# Designing an antibody against the ATP synthase delta subunit

## The target and its site

The target is the delta subunit of the mitochondrial ATP synthase F1 complex, part of the enzyme's rotating central stalk. The starting antibody, a pair of heavy-chain and light-chain variable domains, sits against a surface of beta strands and neighboring loops.

Target sequence: MSLTFASPTEGFYRDAAVTQVDVSTTSGSFGILPSHVPTLQVIKPGVLTVYEGSTSTKYFVSSGAVTVNADSTVQILAEEAHPLDRFDVQAANKQLEEAQQELSGASSEADKASASIAVECAEALVKALH

Starting design: VH: QVQLQESGPGLVKPSETLSLTCTVSGFSVSNHIWHWVRQAPGKGLEWLGVIVGPEFKHYNTPFTSRLTISVDTSKNQFSLKLSSVTAADTAVYYCARQDGLGFDHWGQGTLVTVSS VL: EIVLTQSPDFQSVTPKEKVTITCRASQSVSRNLHWYQQKPDQSPKLLIKHASTSLSGIPSRFSGSGSGTDFTLTINSLEAEDAATYYCQQTFMLPYTFGQGTKLEIK

Predicted complex (target, then binder):
């Protein structure tokens, strides 16, 4: 299975041979294996795991798209993605508290919508780090 | 803020190729999910296809032999070509962005008439 | 491919009444079902995403519900400006599909 995985600021894999990718999507959490039918799935905030034989690497992704072509090439385009081990649990908890305070203080529908997205993302990050 | 604008000829002769461009502002064309949808006069919405980056494309079944969707990152645009058109291809053509859940931004639409 | 069937095709309604529009999928689409409003000579506008989530700026009188195969859009107190055609859409699998539309007119 050939994986290309990048964000606008960083490329993590380019045409790399991998055995499996685990990803959270709006349709559920999936393990992507060779010989998948063509699919398009939308990533929700959570952990993305890349398996290369017996090793695995975990990333936090905020949003994006996963595409699987009939030839078993996989493309992951994330709006934000970072190796999971670069996050500090204490900073993530503080970010969640700040997002929650922002939501509770929001008065306009636009501010409430933006704050709700920030809370969802921060909650997913805290969960991923525990 | 994301804005989408369709452009192209409003009149196309039968058997020729319909060609449209969607110009995107506010977001990079490389980082999102882009769609073409059309609507014949007085009819419902018809999904034509999707492009995600330059490497993933999927077209609705009736169009697999006639439709090409492409992206031009240098101009921040994506495009539609529909070959061998007939009067049945007369429609308003929309470009749209998918936010992961629904199509949250649409262009204004452009009417394309297929007529001699 | 997944067929979405809306009911009714057309309805003439009195202002301030409750309106219910249904969308039935030929197979489960989980909660990946969205609702759009289209006024004459305008682009579709996303009202409700993921079965029940309202977009910013959408009046509270609009609500969505359902999962699997049966979905409902409700307008609790219809206003004159709500006269439009409403479409459901699934994004569960390719090809994406729309319902045939429900046209609401004011009596």
């Amino acid at each position: 299975m050939s994986l290309t995985f990048a964000s606008p600021t960083e490329g993590f894999y380019r045409d790399a041979a991998v055995t499996q990718v685990d990803v959270s999507t709006t349709s559920g959490s999936f393990g992507i294996l060779p010989s998948h039918v063509p699919t398009l799935q939308v990533i929700k905030p959570g952990v993305l795991t890349v398996y290369e034989g017996s090793t695995s690497t975990k990333y936090f992704v905020s949003s994006g798209a996963v595409t699987v072509n009939a030839d078993s090439t996989v493309q992951i385009l994330a709006e934000e993605a970072h190796p999971l081990d670069r996050f500090d649990v204490q900073a993530a908890n503080k970010q969640l508290e700040e997002a929650q305070q922002e939501l509770s203080g929001a008065s306009s529908e636009a501010d409430k919508a933006s704050a709700s997205i920030a809370v969802e993302c921060a909650e997913a990050l805290v969960k991923a780090l525990h | 803020q994301v804005q989408l604008q369709e452009s192209g000829p409003g009149l196309v002769k039968p058997s020729e190729t319909l060609s449209l461009t969607c110009t995107v502002s506010g977001f990079s064309v490389s980082n999102h999910i882009w769609h073409w949808v059309r609507q014949a006069p007085g009819k419902g919405l018809e999904w034509l296809g999707v492009i995600v980056g330059p490497e993933f494309k999927h077209y609705n079944t009736p169009f697999t032999s006639r439709l090409t969707i492409s992206v031009d990152t240098s101009k921040n645009q994506f495009s539609l070509k529909l070959s061998s058109v007939t009067a049945a291809d007369t429609a308003v053509y929309y470009c749209a962005r998918q936010d992961g859940l629904g199509f949250d931004h649409w262009g204004q639409g452009t009417l394309v008439t297929v007529s001699s | 491919e997944i067929v979405l069937t809306q009911s009714p095709d057309f309805q003439s309604v009195t202002p301030k009444e409750k309106v219910t529009i249904t969308c039935r999928a030929s197979q489960s689409v989980s909660r990946n079902l969205h609702w759009y409003q289209q006024k004459p000579d305008q682009s579709p506008k996303l009202l409700i995403k993921h079965a029940s989530t309202s977009l910013s700026g959408i009046p509270s009188r609009f609500s969505g519900s359902g999962s699997g195969t049966d979905f409902t859009l409700t307008i609790n107190s219809l206003e004159a400006e709500d006269a439009a055609t409403y479409y459901c859409q699934q994004t569960f699998m390719l090809p994406y599909t729309f319902g045939q539309g429900t046209k609401l007119e004011i009596k």

Residues are numbered sequentially along each chain, not by an antibody numbering scheme. Target Leu40, on a strand, is surrounded by hydrophobic side chains from the antibody's binding loops, or CDRs: heavy-chain Ile33, Val50, Val52 and Phe56, and light-chain Leu94. On a nearby target loop, Thr26 meets heavy-chain Leu101, and Ser27 forms a hydrogen bond with light-chain Asn32.

Every structure here, and every gain, loss or neutral result, is computed rather than measured. Each variant is compared with the working design, the best one up to that point.

## Heavy-chain N31E and light-chain N32S

Heavy-chain N31E with light-chain N32S ranks worse than the starting design. Heavy-chain Asn31, in CDR-H1, only grazes target Pro8, while light-chain Asn32, in CDR-L1, hydrogen-bonds to target Ser27. The shorter serine may not reach that partner, but the variant has no reliable placement, and either mutation could be responsible.

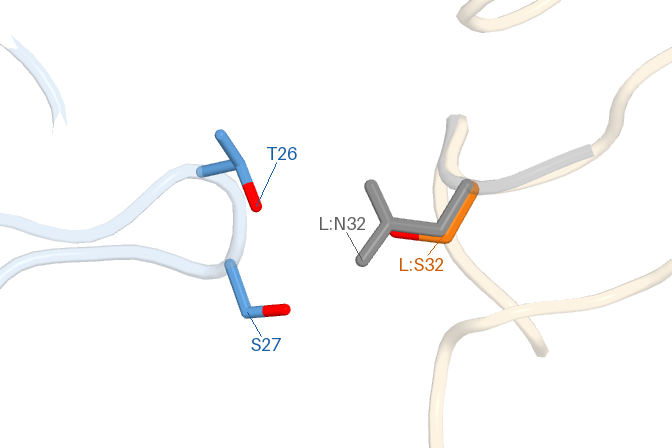
Light-chain N32S is overlaid on the earlier pose, with the old side chain gray, the new one orange, and target Thr26 and Ser27 blue. The close-ups each come from a single predicted structure, whose polar contacts are dashed; the text follows the consensus of the predictions, so the two can differ.

## Heavy-chain F56W

The calculation disfavors heavy-chain F56W. In CDR-H2, Phe56 lies against target Thr39, Leu40 and Thr67. Tryptophan is also aromatic, yet it leaves the antibody's position uncertain, perhaps because its larger ring system does not fit the same space.

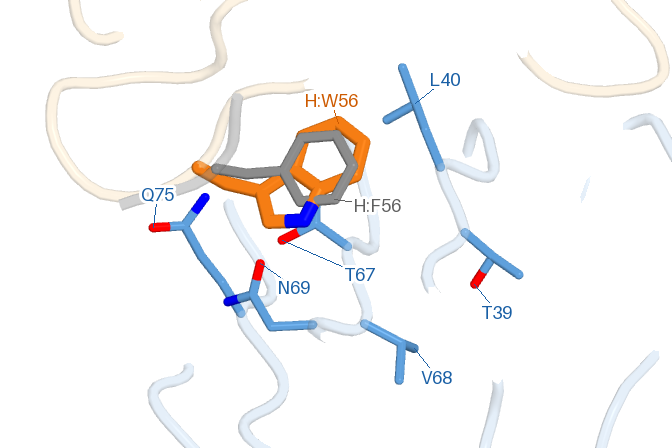
Heavy-chain F56W is superimposed on the earlier pose beside target Thr39, Leu40 and Thr67.

## Heavy-chain N31W

With heavy-chain N31W, the modelled interface improves. Where asparagine only brushes target Pro8, tryptophan rests against target Ala6, Ser7, Pro8 and Leu77. Its broad indole ring probably covers a largely nonpolar patch that the small amide leaves exposed. N31W is carried forward in the working design.

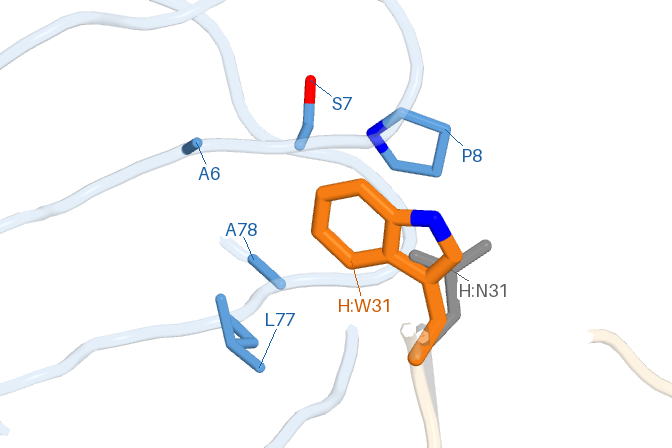
Heavy-chain N31W is shown with target Ala6, Ser7, Pro8 and Leu77.

## Heavy-chain W31Y and I33L

Together, heavy-chain W31Y and I33L are predicted to be severely damaging. In the working design, Trp31 covers the patch around target Pro8, and its CDR-H1 neighbor Ile33 contacts target Leu40 and Ala65. The variant cannot be placed with confidence. Tyrosine offers a smaller ring and leucine branches farther from the backbone than isoleucine, so either could spoil the fit.

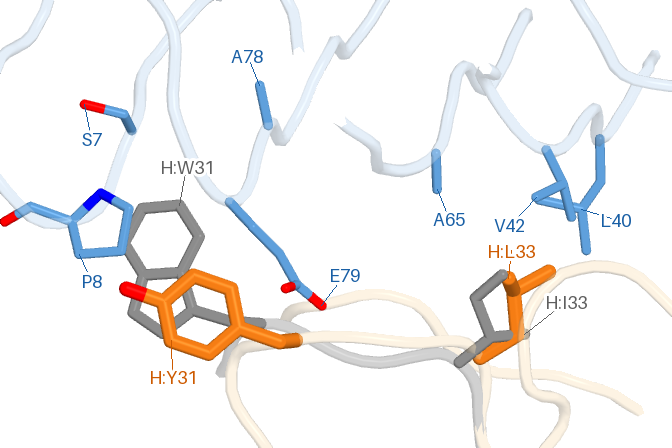
Heavy-chain W31Y and I33L are overlaid on the earlier pose near target Pro8, Leu40 and Ala65.

## Heavy-chain W31I, I33M and F56Q

The variant carrying heavy-chain W31I, I33M and F56Q ranks far worse. It replaces the same CDR-H1 residues along with Phe56, which now reaches target Val68 and Asn69 as well as Thr39, Leu40 and Thr67. No dependable arrangement emerges. Giving up aromatic surface and adding flexible side chains plausibly loosens the packing, although the individual effects cannot be separated.

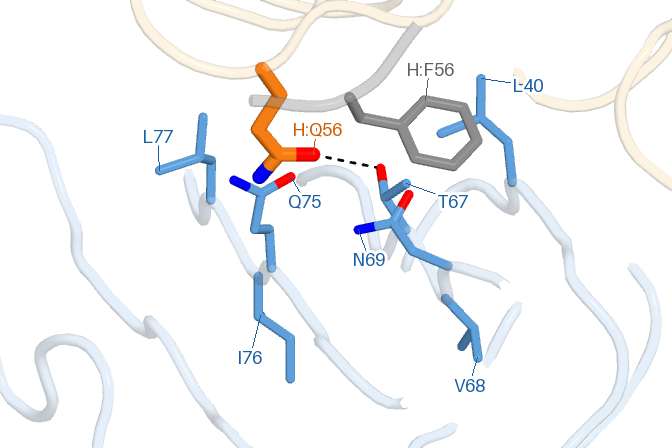
Heavy-chain F56Q appears with target Leu40, Thr67, Val68 and Asn69.

## Heavy-chain I33L and V52Y, light-chain F92Q

The modelled interface deteriorates sharply with heavy-chain I33L and V52Y plus light-chain F92Q. Heavy-chain Val52, in CDR-H2, sits on target Leu40 and Thr67, and its backbone hydrogen-bonds to target Gln75. Light-chain Phe92, in CDR-L3, hardly reaches target Gln41.

The new contacts are uncertain. A bulky tyrosine may crowd target Leu40, but I33L is present again and could itself explain the loss.

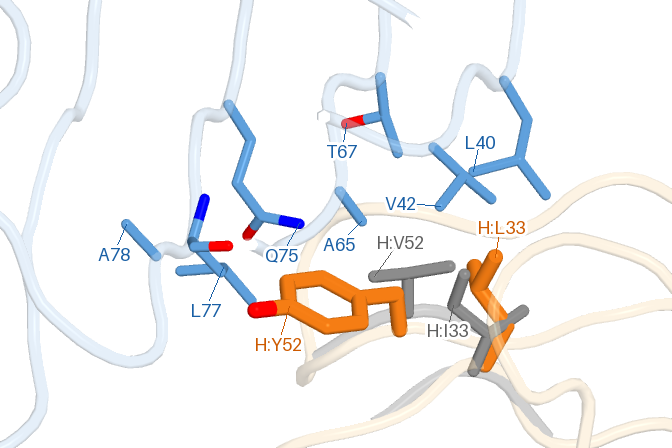
Heavy-chain V52Y and I33L are superimposed on the earlier pose among target Leu40, Ala65, Thr67 and Gln75.

## Light-chain L94W

Light-chain L94W is strongly disfavored by the calculation. In the working design, this CDR-L3 leucine makes only light contact with target Thr39 and Leu40, and with tryptophan the complex has no well-defined geometry. The ring may simply be too large: sparse contact does not guarantee room to grow.

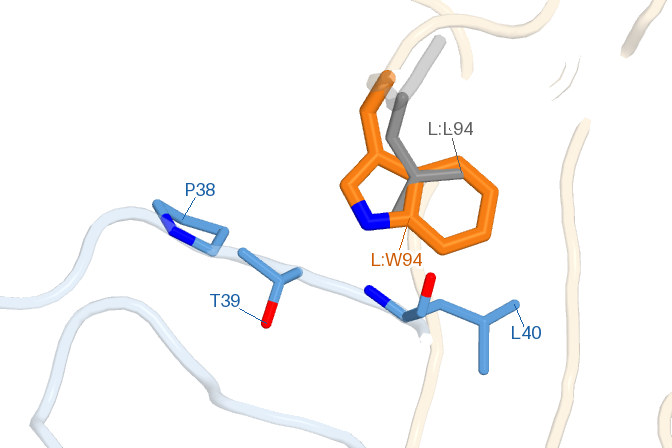
Light-chain L94W is overlaid on the earlier pose next to target Pro38, Thr39 and Leu40.

## Light-chain S56R

Light-chain S56R is predicted to be tolerated, ranking about level with the working design. The CDR-L2 serine skims target Glu109, on a helix, whereas arginine leans on target Ala110. Despite the nearby acid, no salt bridge appears, which may be why the added charge brings no clear benefit. The working design keeps serine.

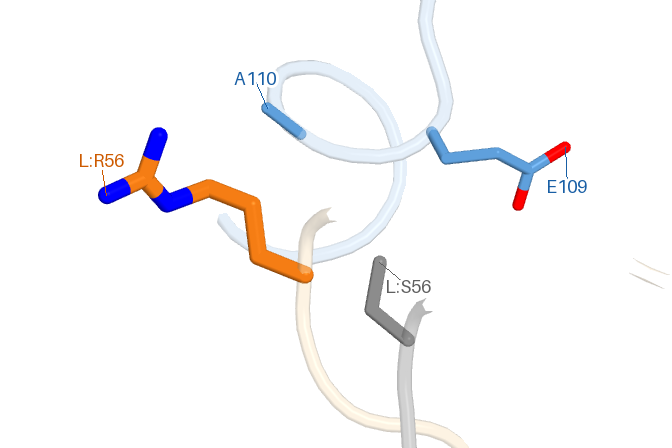
Light-chain S56R is shown beside target Glu109 and Ala110.

## Heavy-chain G100W and L101H

The modelled interaction gets much stronger with heavy-chain G100W and L101H, both in CDR-H3. Gly100 has only marginal contact with target Val42. Tryptophan instead spans target loop residues Lys44, Pro45 and Ser63 and helix residues Ile117, Glu120 and Cys121, also forming a hydrogen bond to Glu120. Indole suits such a mixed surface because it pairs a large nonpolar face with a hydrogen-bond donor.

Meanwhile, His101 meets target Ile117, whereas leucine lay against target Thr26. Heavy-chain Ile33 gains contact with target Val42, and heavy-chain Val52 loses its backbone bond to target Gln75. The tryptophan's contacts are striking, but neither mutation is tested alone. Both join the working design.

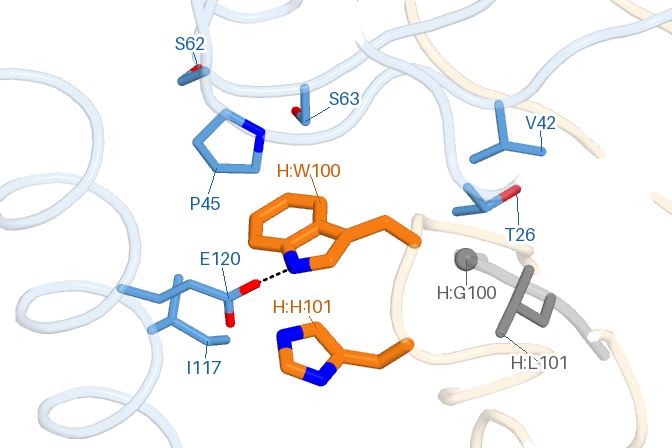
Heavy-chain G100W and L101H appear with target Thr26, Val42, Pro45, Ser63, Ile117 and Glu120.

## Heavy-chain D99G and light-chain Y96G

Combining heavy-chain D99G with light-chain Y96G gives a variant that ranks far worse. Heavy-chain position 99 grazes target Val42 before and after, while light-chain position 96 loses its faint contact with target Leu40 and Val42.

Other losses occur at unmutated positions: heavy-chain Ile33 no longer rests on target Val42, and heavy-chain Trp100 loses its hydrogen bond to target Glu120. This suggests that one or both replaced residues support the binding loops in a way flexible glycine cannot.

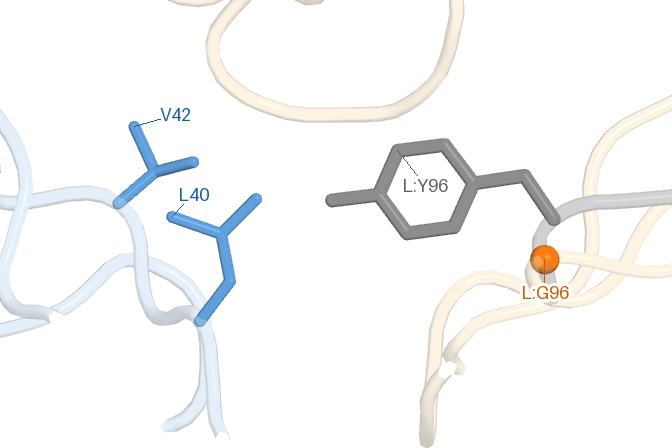
Light-chain Y96G is shown with target Leu40 and Val42.

## Heavy-chain I33L, V50D and Q98S

Heavy-chain I33L, V50D and Q98S are jointly predicted to be highly damaging. Beforehand, Ile33 contacts target Leu40, Val42 and Ala65, Val50 in CDR-H2 brushes target Leu40, and Gln98 in CDR-H3 lies against target Val42. The variant yields no trustworthy placement. A charge beside this hydrophobic patch could be costly, as could reshaping or shortening the side chains that cover it.

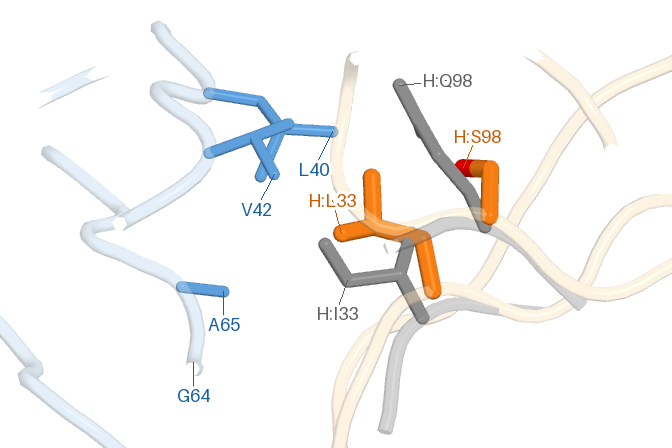
Heavy-chain I33L and Q98S are overlaid on the earlier pose near target Leu40, Val42 and Ala65.

## Heavy-chain Q98E, light-chain K49V and S56F

The calculation favors heavy-chain Q98E combined with light-chain K49V and S56F. Glutamate, similar in shape to glutamine, preserves the contact with target Val42. In the light-chain framework, Lys49 just reaches target Glu120, while valine has no persistent target contact.

At light-chain position 56, serine's contact with target Ala113 gives way to phenylalanine against target Lys112, whose long hydrocarbon segment could suit an aromatic ring. The contacts do not reveal which change matters most, and all three are carried forward.

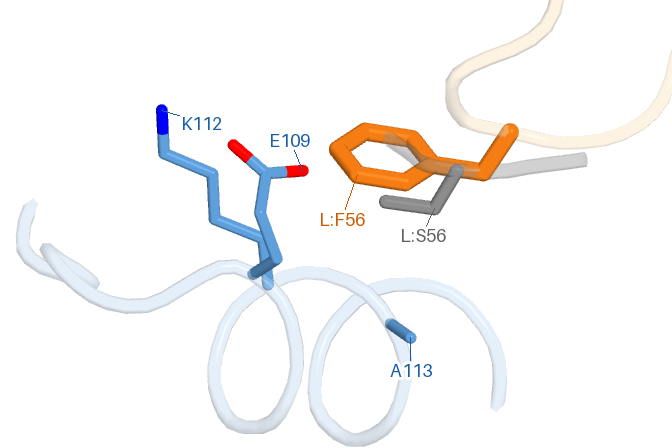
Light-chain S56F appears alongside target Glu109, Lys112 and Ala113.

## Heavy-chain E98N and H101Q

With heavy-chain E98N and H101Q, the modelled interaction gets much weaker. Glu98 sits against target Val42, which the shorter asparagine scarcely reaches. His101 hydrogen-bonds to target Glu120 in the current working design, whereas glutamine merely grazes target Ile117. Both replacements remain polar, so reach and geometry probably matter beyond polarity alone.

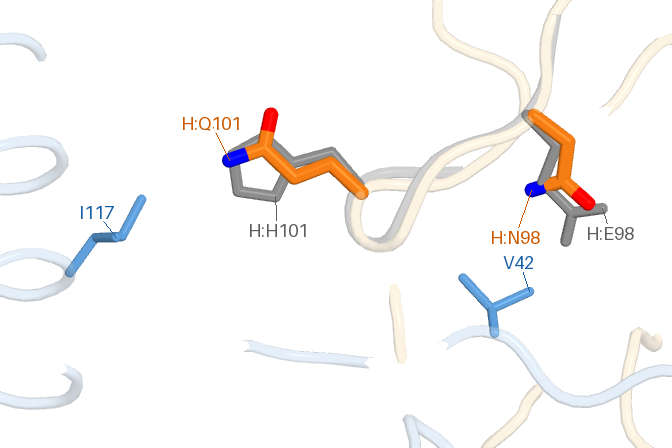
Heavy-chain H101Q and E98N are shown near target Val42 and Ile117, with the earlier antibody overlaid on the new pose.

## Heavy-chain I33V

Heavy-chain I33V ranks far worse. Isoleucine touches target Leu40, Val42 and Ala65, and with valine the antibody can no longer be positioned reliably. Valine keeps the beta branch and is just one carbon smaller, so the position seems to demand a precise fit. The leucine and methionine variants agree with that reading, though they also carry other mutations.

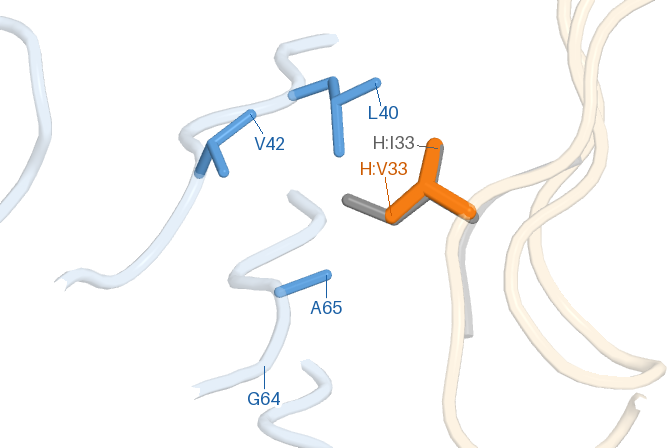
Heavy-chain I33V is superimposed on the earlier pose beside target Leu40, Val42 and Ala65.

## Heavy-chain W100T and H101E

Under heavy-chain W100T and H101E, the modelled interface deteriorates greatly. Neither new residue keeps a stable target contact, so the tryptophan's packing and the hydrogen bonds to target Glu120 disappear. Threonine is probably too small to bridge loops and helix, and glutamate may repel target Glu120. The disruption also spreads: heavy-chain Ile33 loses its packing with target Val42, and heavy-chain Phe56 with target Pro38 and Thr39.

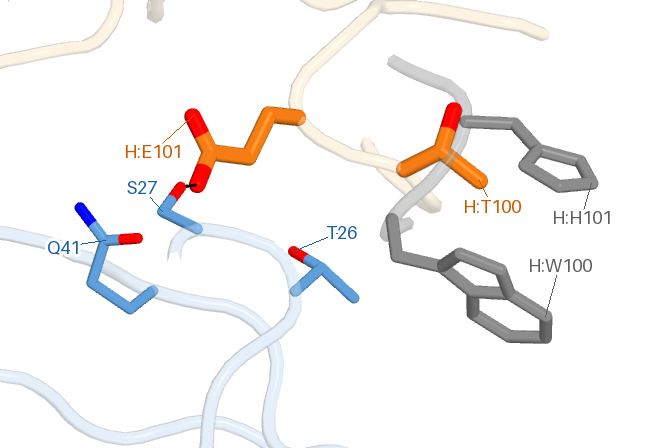
Heavy-chain W100T and H101E appear near target Thr26, Ser27 and Gln41, with the earlier antibody overlaid on the new pose.

## The final design

The best design overall carries heavy-chain N31W, Q98E, G100W and L101H with light-chain K49V and S56F. It ranks far better than the start, and its interface is predicted with confidence.

Final design: VH: QVQLQESGPGLVKPSETLSLTCTVSGFSVSWHIWHWVRQAPGKGLEWLGVIVGPEFKHYNTPFTSRLTISVDTSKNQFSLKLSSVTAADTAVYYCAREDWHGFDHWGQGTLVTVSS VL: EIVLTQSPDFQSVTPKEKVTITCRASQSVSRNLHWYQQKPDQSPKLLIVHASTSLFGIPSRFSGSGSGTDFTLTINSLEAEDAATYYCQQTFMLPYTFGQGTKLEIK

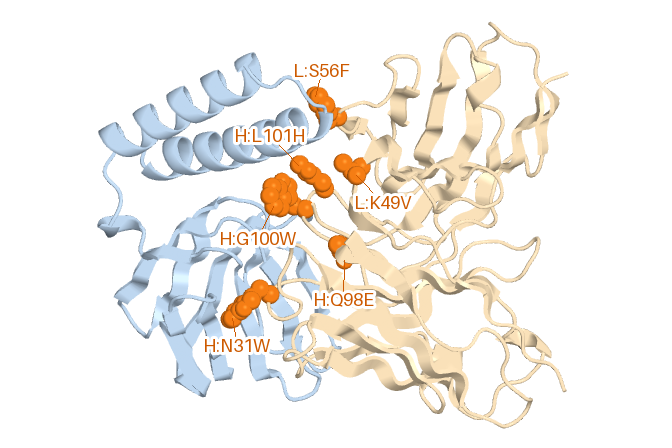
The whole final complex shows the target in pale blue, the antibody in pale orange, and side chains that differ from the start as orange spheres.

## What this target wants from a binder

The predictions favor a closely fitted hydrophobic center. Heavy-chain Ile33, Val52 and Phe56 cover the target strands around Leu40, Val42, Ala65 and Thr67, with glutamate or glutamine at heavy-chain position 98 also reaching target Val42.

Around that center, the favored designs place aromatic rings: heavy-chain Trp31 by target Pro8 and Leu77, heavy-chain Trp100 between the target loops and helix, and light-chain Phe56 by target Lys112. Of these, only Trp31 has a benefit shown in isolation. Hydrogen bonds link heavy-chain Trp100 and His101 to target Glu120, and light-chain Asn32 to target Ser27.

The calculations argue against shortening heavy-chain Ile33 or putting tryptophan at heavy-chain position 56 or light-chain position 94. Less directly, the combined variants warn against acids at heavy-chain positions 50 and 101, a small residue at heavy-chain position 100, and glycine in place of heavy-chain Asp99 and light-chain Tyr96, which may support the interface while scarcely touching the target.